# Fitting an antibody Fv to an SCP2 domain

The starting design is an antibody Fv modelled against the SCP2 sterol-binding domain-containing protein of Hydrogenobacter thermophilus. Its light chain (LC) covers a largely hydrophobic helical patch, while its heavy chain (HC) meets the charged surface alongside. None of these binders has been made or assayed, and all structures and binding effects are predictions.

Target: MKASTDDFLRELKLIAHHMEEAYRSKLESITSPLLLVIRLPDGTDARFVISKRGIKLYQEEQDIPQKIFITYRDFMRVLEKPSRALRYIFEGKIKVVGDYRILMKIFENTL

Starting design: VH: EVQLVESGGGLVQPGGSLRLSCAASGFTISDYNMDWVRQAPGKGLEWVADVYGDGSEKIYNQRFKGRFTLSVDRSKNTLYLQMNSLRAEDTAVYYCARIPGEETKKAYWGQGTLVTVSS VL: DIQMTQSPSSLSASVGDRVTITCKASQDILDLLAWYQQKPGKAPKLLIYSADSLETGVPSRFSGSGSGTDFTLTISSLQPEDFATYYCQQRLVVPYTFGQGTKVEIK

The two are predicted to dock like this:
């Protein structure tokens, strides 16, 4: 039985909540938001804003110049083994747009 | 066995359009990241654009300001680069490439196709 | 955009020489650097990925080193088939910029 868009979103929201707790102090130091775009298996996107307010679903009123693009499958593989992140950036599986130094500050020693 | 073959290059006047093709064999193109890279005669390499997987994640060098558009035809296992509003400085050999990854350890490049923009 | 500056722009060397080509990034790019070889009339060929990892089938006389902003490609003993132009490319952030190239001529 195929998982639905709602099933994928539910799992991603749970992950976002756990990541908020794990990285709360680093999130509080953020001065510019980051848009994480996750392409779901059905071809639609799940969009999250990473900011000092947490990791929340994107509301389309914002223009966010720092962006990361990844598929759902590749995102889950990075969660399983975070060392994949740099290799995936090199391969283009993770696409980084904008000032990447903000990303490096947020996830120091994680990536 | 893996091959990439570019086509669709040729002579075009400034302001014109061309569509380049990159036909892949030996692998399913929509499962990989594919780059377009160009090289003006006697000059260095310039990255043009990248597409991931099924063509849904397309990223362009902003230098081209929306003049170039990627698309993928899965049924033909072919990547396309639509180039509009062409300028003399777009004269180059255009290559497509598959970038090595965790599951595929070898890069592949096509032979290139020449685009000449001249009056 | 991150600028990639190669040195030297060209060099001449004899078969058997040790050749060193450098690439400097205008900003920290971690180890996300590739080296390519291109012979006249041919497509580029990937030699090194992730700064120091040899691509499959590349001779062991090629090696890469560096991280951050300063990177080096070394050919330990130059062979006649190594006459080519060499390019570095950063792959950390879009656009994935190349160096201007280094032409290696065999004396």
């Amino acid at each position: 039985m195929k998982a639905s868009t709602d099933d994928f979103l539910r799992e991603l929201k749970l992950i976002a909540h756990h990541m908020e707790e794990a990285y709360r102090s680093k999130l509080e130091s953020i001065t510019s938001p980051l848009l994480l775009v996750i392409r779901l298996p059905d071809g639609t996107d799940a969009r999250f804003v990473i900011s000092k307010r947490g990791i929340k679903l994107y509301q389309e009123e914002q223009d966010i110049p720092q962006k990361i693009f990844i598929t759902y499958r590749d995102f889950m593989r990075v969660l399983e083994k975070p060392s994949r992140a740099l290799r995936y950036i090199f391969e283009g599986k993770i696409k980084v747009v904008g000032d990447y130094r903000i990303l490096m500050k947020i996830f120091e020693n994680t990536l | 066995e893996v091959q990439l073959v570019e086509s669709g290059g040729g002579l075009v006047q400034p302001g014109g359009s061309l569509r380049l093709s990159c036909a892949a064999s030996g692998f399913t193109i929509s499962d990989y990241n594919m780059d377009w890279v160009r090289q003006a005669p006697g000059k260095g390499l310039e990255w043009v654009a990248d597409v991931y997987g099924d063509g849904s994640e397309k990223i362009y060098n902003q230098r081209f300001k929306g003049r170039f558009t990627l698309s993928v035809d899965r049924s033909k296992n072919t990547l396309y680069l639509q180039m509009n509003s062409l300028r003399a400085e777009d004269t180059a050999v255009y290559y497509c490439a598959r970038i090595p990854g965790e599951e595929t350890k070898k890069a592949y490049w096509g032979q290139g196709t020449l685009v000449t923009v001249s009056s | 955009d991150i600028q990639m500056t190669q040195s030297p722009s060209s060099l001449s060397a004899s078969v058997g020489d040790r050749v060193t080509i450098t690439c400097k990034a205008s900003q920290d790019i971690l180890d996300l650097l590739a080296w390519y070889q291109q012979k006249p009339g041919k497509a580029p060929k990937l030699l090194i990925y992730s700064a120091d990892s040899l691509e499959t089938g590349v001779p062991s006389r090629f090696s890469g080193s560096g991280s951050g902003t300063d990177f080096t490609l070394t050919i330990s003993s130059l062979q006649p088939e190594d006459f080519a132009t060499y390019y570095c490319q950063q792959r950390l952030v879009v656009p994935y910029t190349f160096g201007q190239g280094t032409k290696v001529e065999i004396k």

Numbering runs sequentially along each chain. Binder residues carry HC or LC, and unprefixed residues belong to the target.

The target's Phe90 lies among LC Leu32, LC Ala34, LC Tyr49 and LC Arg91, the last also hydrogen-bonding to its backbone. Tyr100 rests against LC Ile2, LC Leu92 and LC Val93, and LC Val94 pairs backbone to backbone with the strand residue Val96. HC Asp50 forms a salt bridge with Lys95, while HC Glu102 pairs with Arg77 and Arg84.

## 1. LC A34L, R91F and V94W

This triple mutant ranks far worse than the start. Originally, LC Ala34 and LC Arg91 touch Phe90, and LC Val94 bonds to Val96. The mutant cannot be placed reliably, so its contacts are unknown, although bulkier side chains may crowd the interface. The starting design stays.

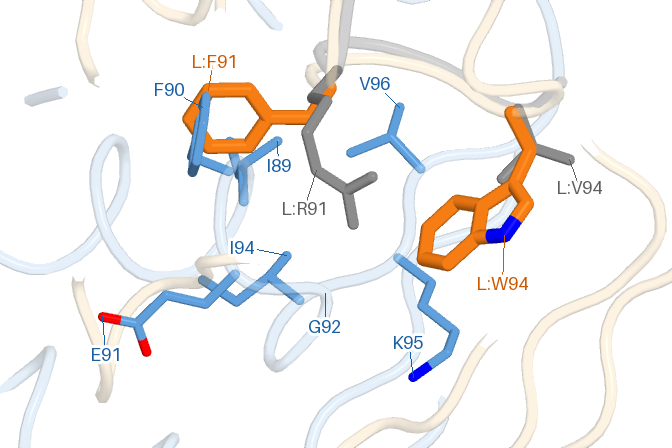
LC V94W and R91F, overlaid on the earlier pose near Phe90 and Val96, with old side chains gray, new ones orange and target residues blue. Only one of the repeated predictions is pictured each time, with dashes for its possible hydrogen bonds; the discussion ignores those that don't recur across predictions.

## 2. HC I59T

HC I59T leaves computed binding about the same and is not kept. Threonine lies against Lys95 as isoleucine does, suggesting that a smaller branched side chain suffices at this CDR-H2 position.

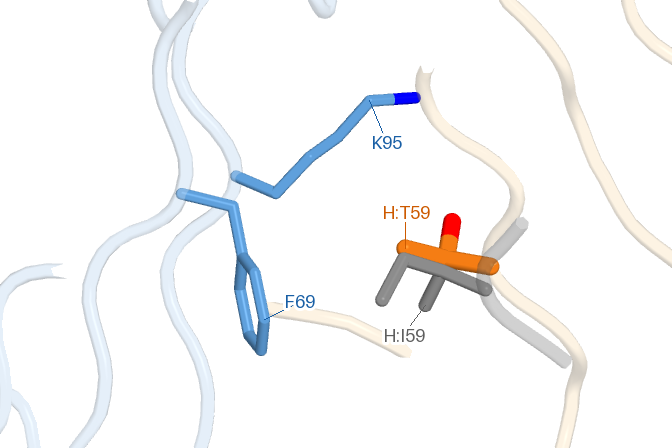
HC I59T beside target Phe69 and Lys95.

## 3. HC S30G, S56N and G101Q

Together these replacements are predicted to stabilize the complex. In CDR-H2, HC Ser56 only grazes Arg39, whereas asparagine rests against it and gains a backbone hydrogen bond. In CDR-H3, HC Gln101 supplies a side chain to meet Glu91. HC position 30 has no lasting contact before or after. The added contacts plausibly explain the gain, though no replacement is isolated. This becomes the best design so far.

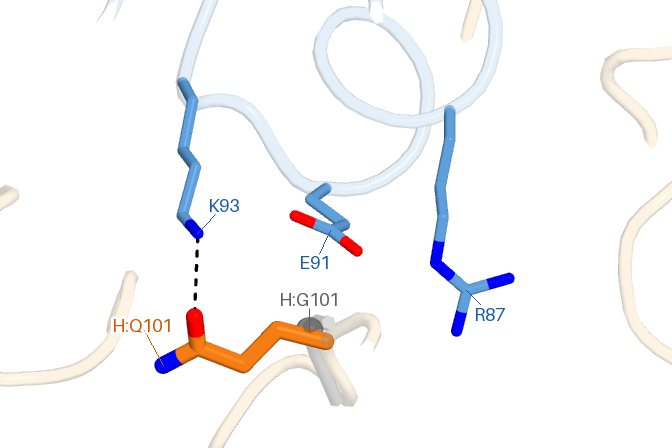
HC G101Q with target Arg87, Glu91 and Lys93.

## 4. HC N56D with LC L30F and V94A

Computed binding goes down sharply with this combination, which is discarded. HC Asp56 trades the backbone hydrogen bond to Arg39 for a salt bridge, and LC Phe30 touches Met104 as leucine does. LC Ala94 loses the Val96 pairing and the Val97 contact, while other packing against Glu91 and Val97 also disappears. A new charge pair apparently cannot offset this wider loosening.

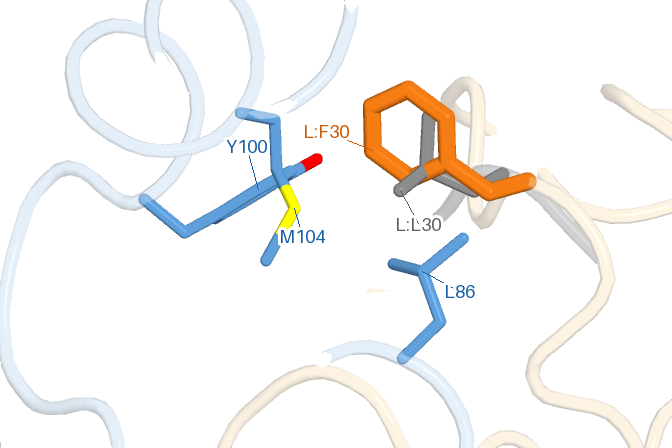
LC L30F with target Leu86, Tyr100 and Met104.

## 5. HC N33S with LC L32V and V94A

This mutant is inferior by the score and is set aside. Each side chain shrinks and reaches less of the target: HC Ser33 keeps Gly92 but loses Glu91, LC Val32 keeps Phe90 but loses Ile89, and LC Ala94 merely brushes Val96. New contacts elsewhere, with Leu86, Lys93 and Lys95, seem insufficient to compensate.

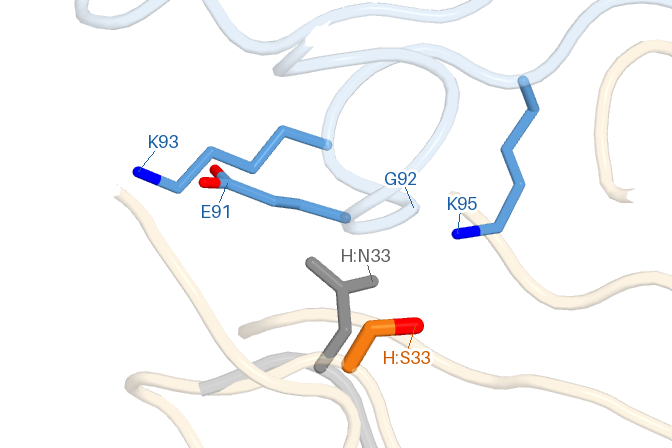
HC N33S near target Glu91, Gly92 and Lys95.

## 6. HC Y52L

HC Y52L is predicted to destabilize the complex. The CDR-H2 tyrosine spans Thr71 and Lys93, while leucine reaches only Lys93, and HC Gln101 also loses its packing against Glu91. The broad aromatic ring probably bridges this surface more fully, and it is retained.

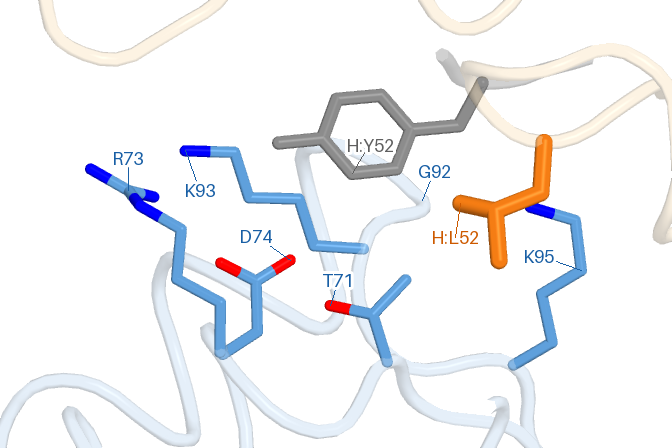
HC Y52L among target Thr71, Arg73, Asp74 and Lys93.

## 7. LC L92R

LC L92R ranks far worse than the best design so far. The CDR-L3 leucine lies against Tyr100, and the arginine mutant has no dependable modelled position. A likely reason is the cost of putting a charge into a hydrophobic contact. Leucine stays.

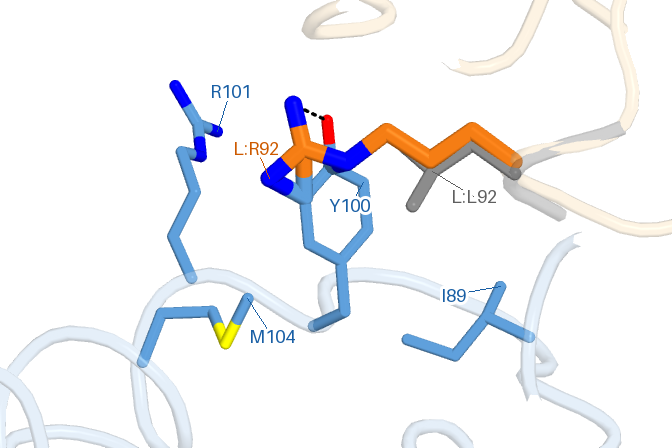
LC L92R with target Ile89, Tyr100, Arg101 and Met104.

## 8. HC I99G and Q101T with LC V94A

These replacements leave the ranking essentially unchanged and are not adopted. HC Ile99 has only glancing contacts to lose, and HC Thr101 still meets Glu91. LC Ala94 again gives up the Val96 pairing, while HC Glu57 gains contact with Phe69 and Lys95. Losing that pairing is therefore tolerable in some settings, so LC V94A cannot simply be blamed for mutants 4 and 5.

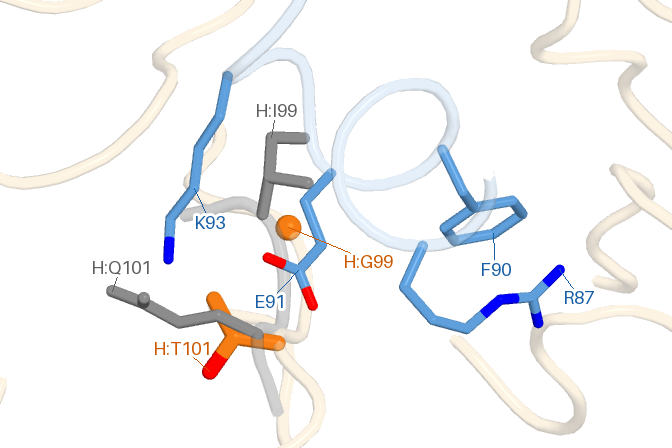
HC Q101T and I99G near target Arg87, Phe90 and Glu91.

## 9. HC E57T, Q101T and K105P

Computed binding holds roughly level for this mutant, which is not carried forward. HC Glu57 hydrogen-bonds to the backbone of Ile70 and Thr71, whereas threonine leans on Lys95. HC Thr101 keeps Glu91 and adds a backbone hydrogen bond to Arg87, and HC Pro105 gives up only a faint contact. The gains and losses may cancel.

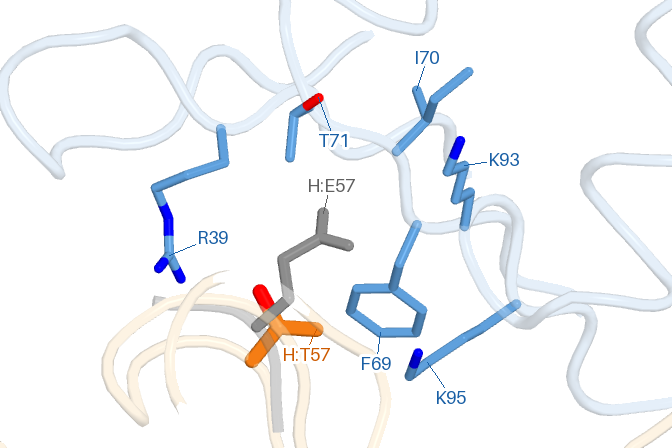
HC E57T with target Ile70, Thr71 and Lys95.

## 10. HC P100L

HC P100L is superior by the score and becomes the best design so far. The contacts do not explain why: both residues scarcely reach Glu91, and HC Glu103 now sits near that like charge. Removing proline's backbone constraint may let CDR-H3 settle more comfortably.

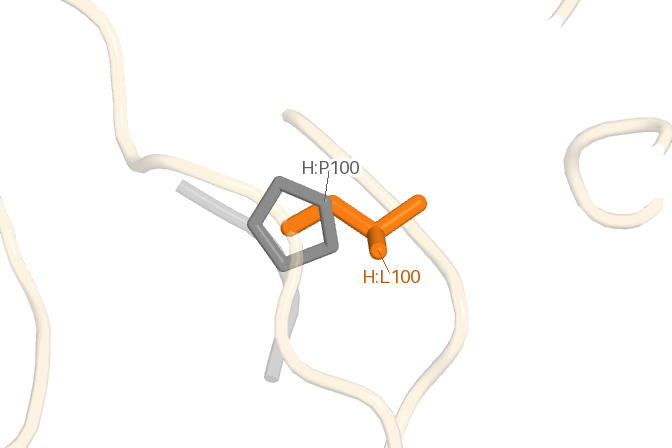
HC P100L, with no target residue near enough to draw.

## 11. LC S50G, R91L and Y96W

This set is predicted to destabilize the complex greatly and is dropped. Beforehand, LC Ser50 and LC Tyr96 only skim the target, while LC Arg91 both touches and hydrogen-bonds to Phe90. No trustworthy pose emerges for the mutant. Leucine's side chain cannot donate that hydrogen bond, but the glycine or the bulky tryptophan could also be responsible.

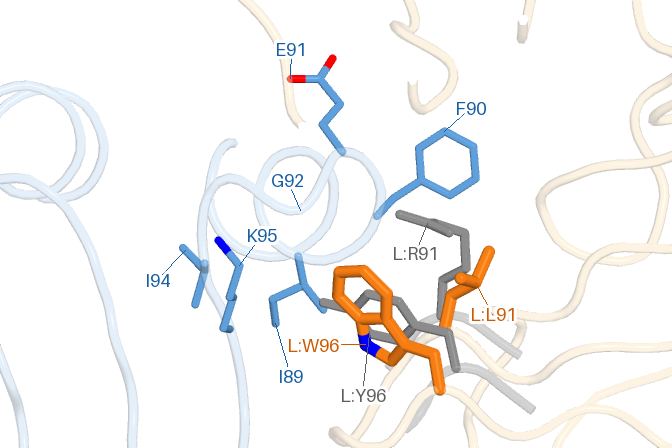
LC R91L and Y96W near target Ile89, Phe90 and Lys95.

## 12. HC N33I with LC D28V and S50Y

The mutant ranks about level with the best design so far, which stays. HC Ile33 touches Gly92 and Lys93 but forfeits asparagine's hydrogen bond to Gly92. LC Tyr50 gains packing against Arg87 and Phe90, perhaps balancing that loss. LC Val28 preserves the bond to Tyr100, as is reasonable for one made through the backbone.

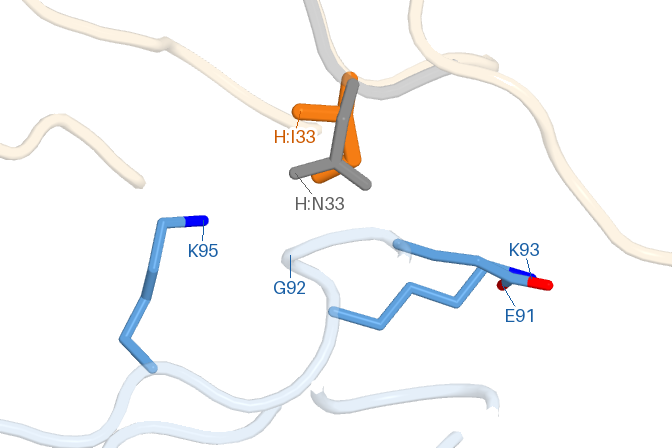
HC N33I beside target Glu91, Gly92 and Lys93.

## 13. HC N56Q with LC R91Y and V93P

By the score, this combination is far inferior, and it is discarded. HC Gln56 maintains the bond to Arg39. LC Tyr91 contacts Ile89 and Phe90 without arginine's hydrogen bond, and LC Ala34 loses Phe90. LC Pro93 keeps Tyr100 but releases Val96 and Val97. The losses point toward CDR-L3 without separating its two replacements.

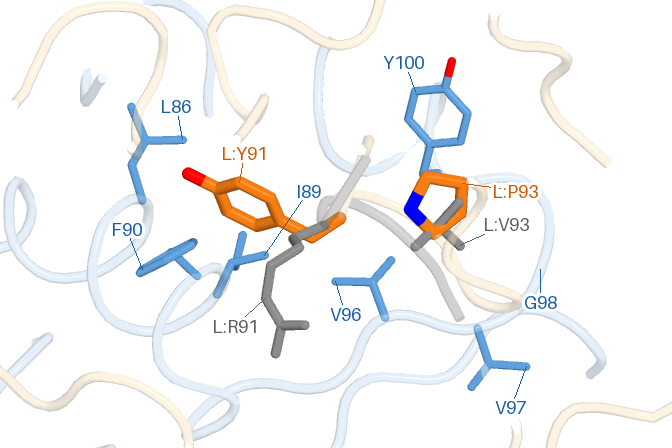
LC V93P and R91Y with target Phe90, Val96, Val97 and Tyr100.

## 14. HC I59N

With HC I59N, computed binding goes down. Isoleucine now lies against Phe69 and Lys95, whereas asparagine hardly reaches Lys95. Given that threonine is tolerated in mutant 2, the site seems to favor a beta-branched side chain with some nonpolar surface. Isoleucine remains.

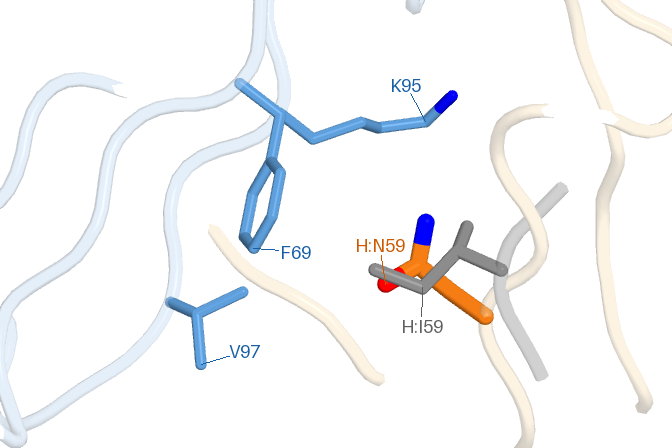
HC I59N facing target Phe69, Lys95 and Val97.

## 15. HC D54E, E57I and I99M

This mutant ranks better and becomes the best design so far. The longer HC Glu54 reaches Thr71 and Arg73, where aspartate has no lasting contact. HC Ile57 keeps Arg39 and Thr71 and adds Ile70 and Lys95, while HC Met99 largely withdraws from Glu91. Fuller coverage of the strands may explain the joint gain, since even arginine and lysine offer hydrocarbon stems to a nonpolar neighbor.

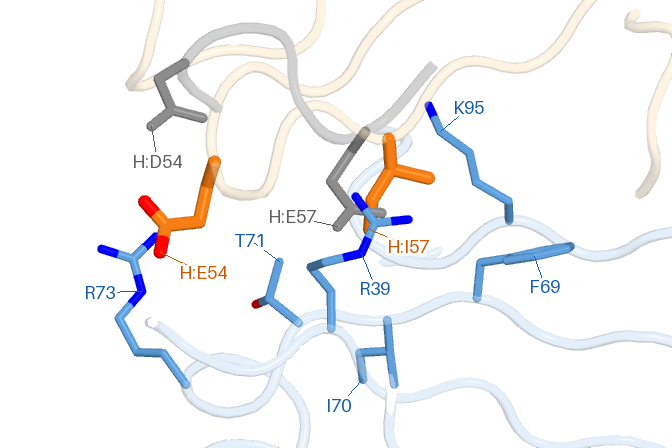
HC E57I and D54E with target Arg39, Ile70, Thr71, Arg73 and Lys95.

## 16. LC D28N, L32G and R91P

Computed binding falls steeply with these replacements, and they are not kept. LC Asn28 retains the backbone bond to Tyr100. LC Gly32, however, gives up leucine's hold on Leu86, Ile89 and Phe90, and LC Pro91 neither bonds to nor covers Phe90. Although LC Leu92 picks up Ile89 and Phe90, the enclosure around Phe90 appears largely dismantled.

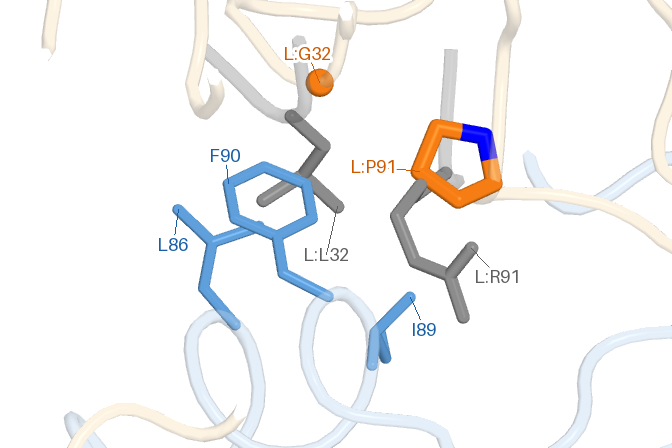
LC L32G and R91P beside target Leu86, Ile89 and Phe90.

## The final design

Mutant 15 is the overall best and ranks far better than the start. It carries HC S30G, D54E, S56N, E57I, I99M, P100L and G101Q, with the LC unchanged.

Final design: VH: EVQLVESGGGLVQPGGSLRLSCAASGFTIGDYNMDWVRQAPGKGLEWVADVYGEGNIKIYNQRFKGRFTLSVDRSKNTLYLQMNSLRAEDTAVYYCARMLQEETKKAYWGQGTLVTVSS VL: DIQMTQSPSSLSASVGDRVTITCKASQDILDLLAWYQQKPGKAPKLLIYSADSLETGVPSRFSGSGSGTDFTLTISSLQPEDFATYYCQQRLVVPYTFGQGTKVEIK

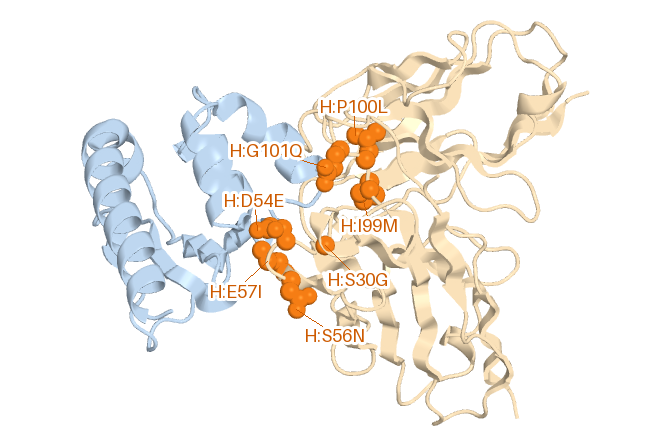
The final complex, with the target pale blue, the binder pale orange and side chains that differ from the start as orange spheres.

## What this target wants

On the helical patch, the predictions favor a close hydrophobic fit: LC Leu32, the small LC Ala34 and LC Tyr49 around Phe90, and LC Leu92 and LC Val93 against Tyr100. LC Arg91 adds a hydrogen bond to the target backbone. Every mutant replacing it ranks far worse, although each also carries other changes.

Across the strands, they favor broad coverage by CDR-H2, with an aromatic ring at HC 52 and a beta-branched residue at HC 59. Glutamate at HC 54, asparagine at HC 56 and isoleucine at HC 57 are supported as parts of combinations. HC Asn33 and HC Asp50 give Lys95 polar partners. In CDR-H3, leucine is preferred to proline at HC 100, and either glutamine or threonine at HC 101 can meet Glu91.

The predictions argue against arginine at LC 92, leucine at HC 52, asparagine at HC 59, and reshaping several side chains around Phe90 at once.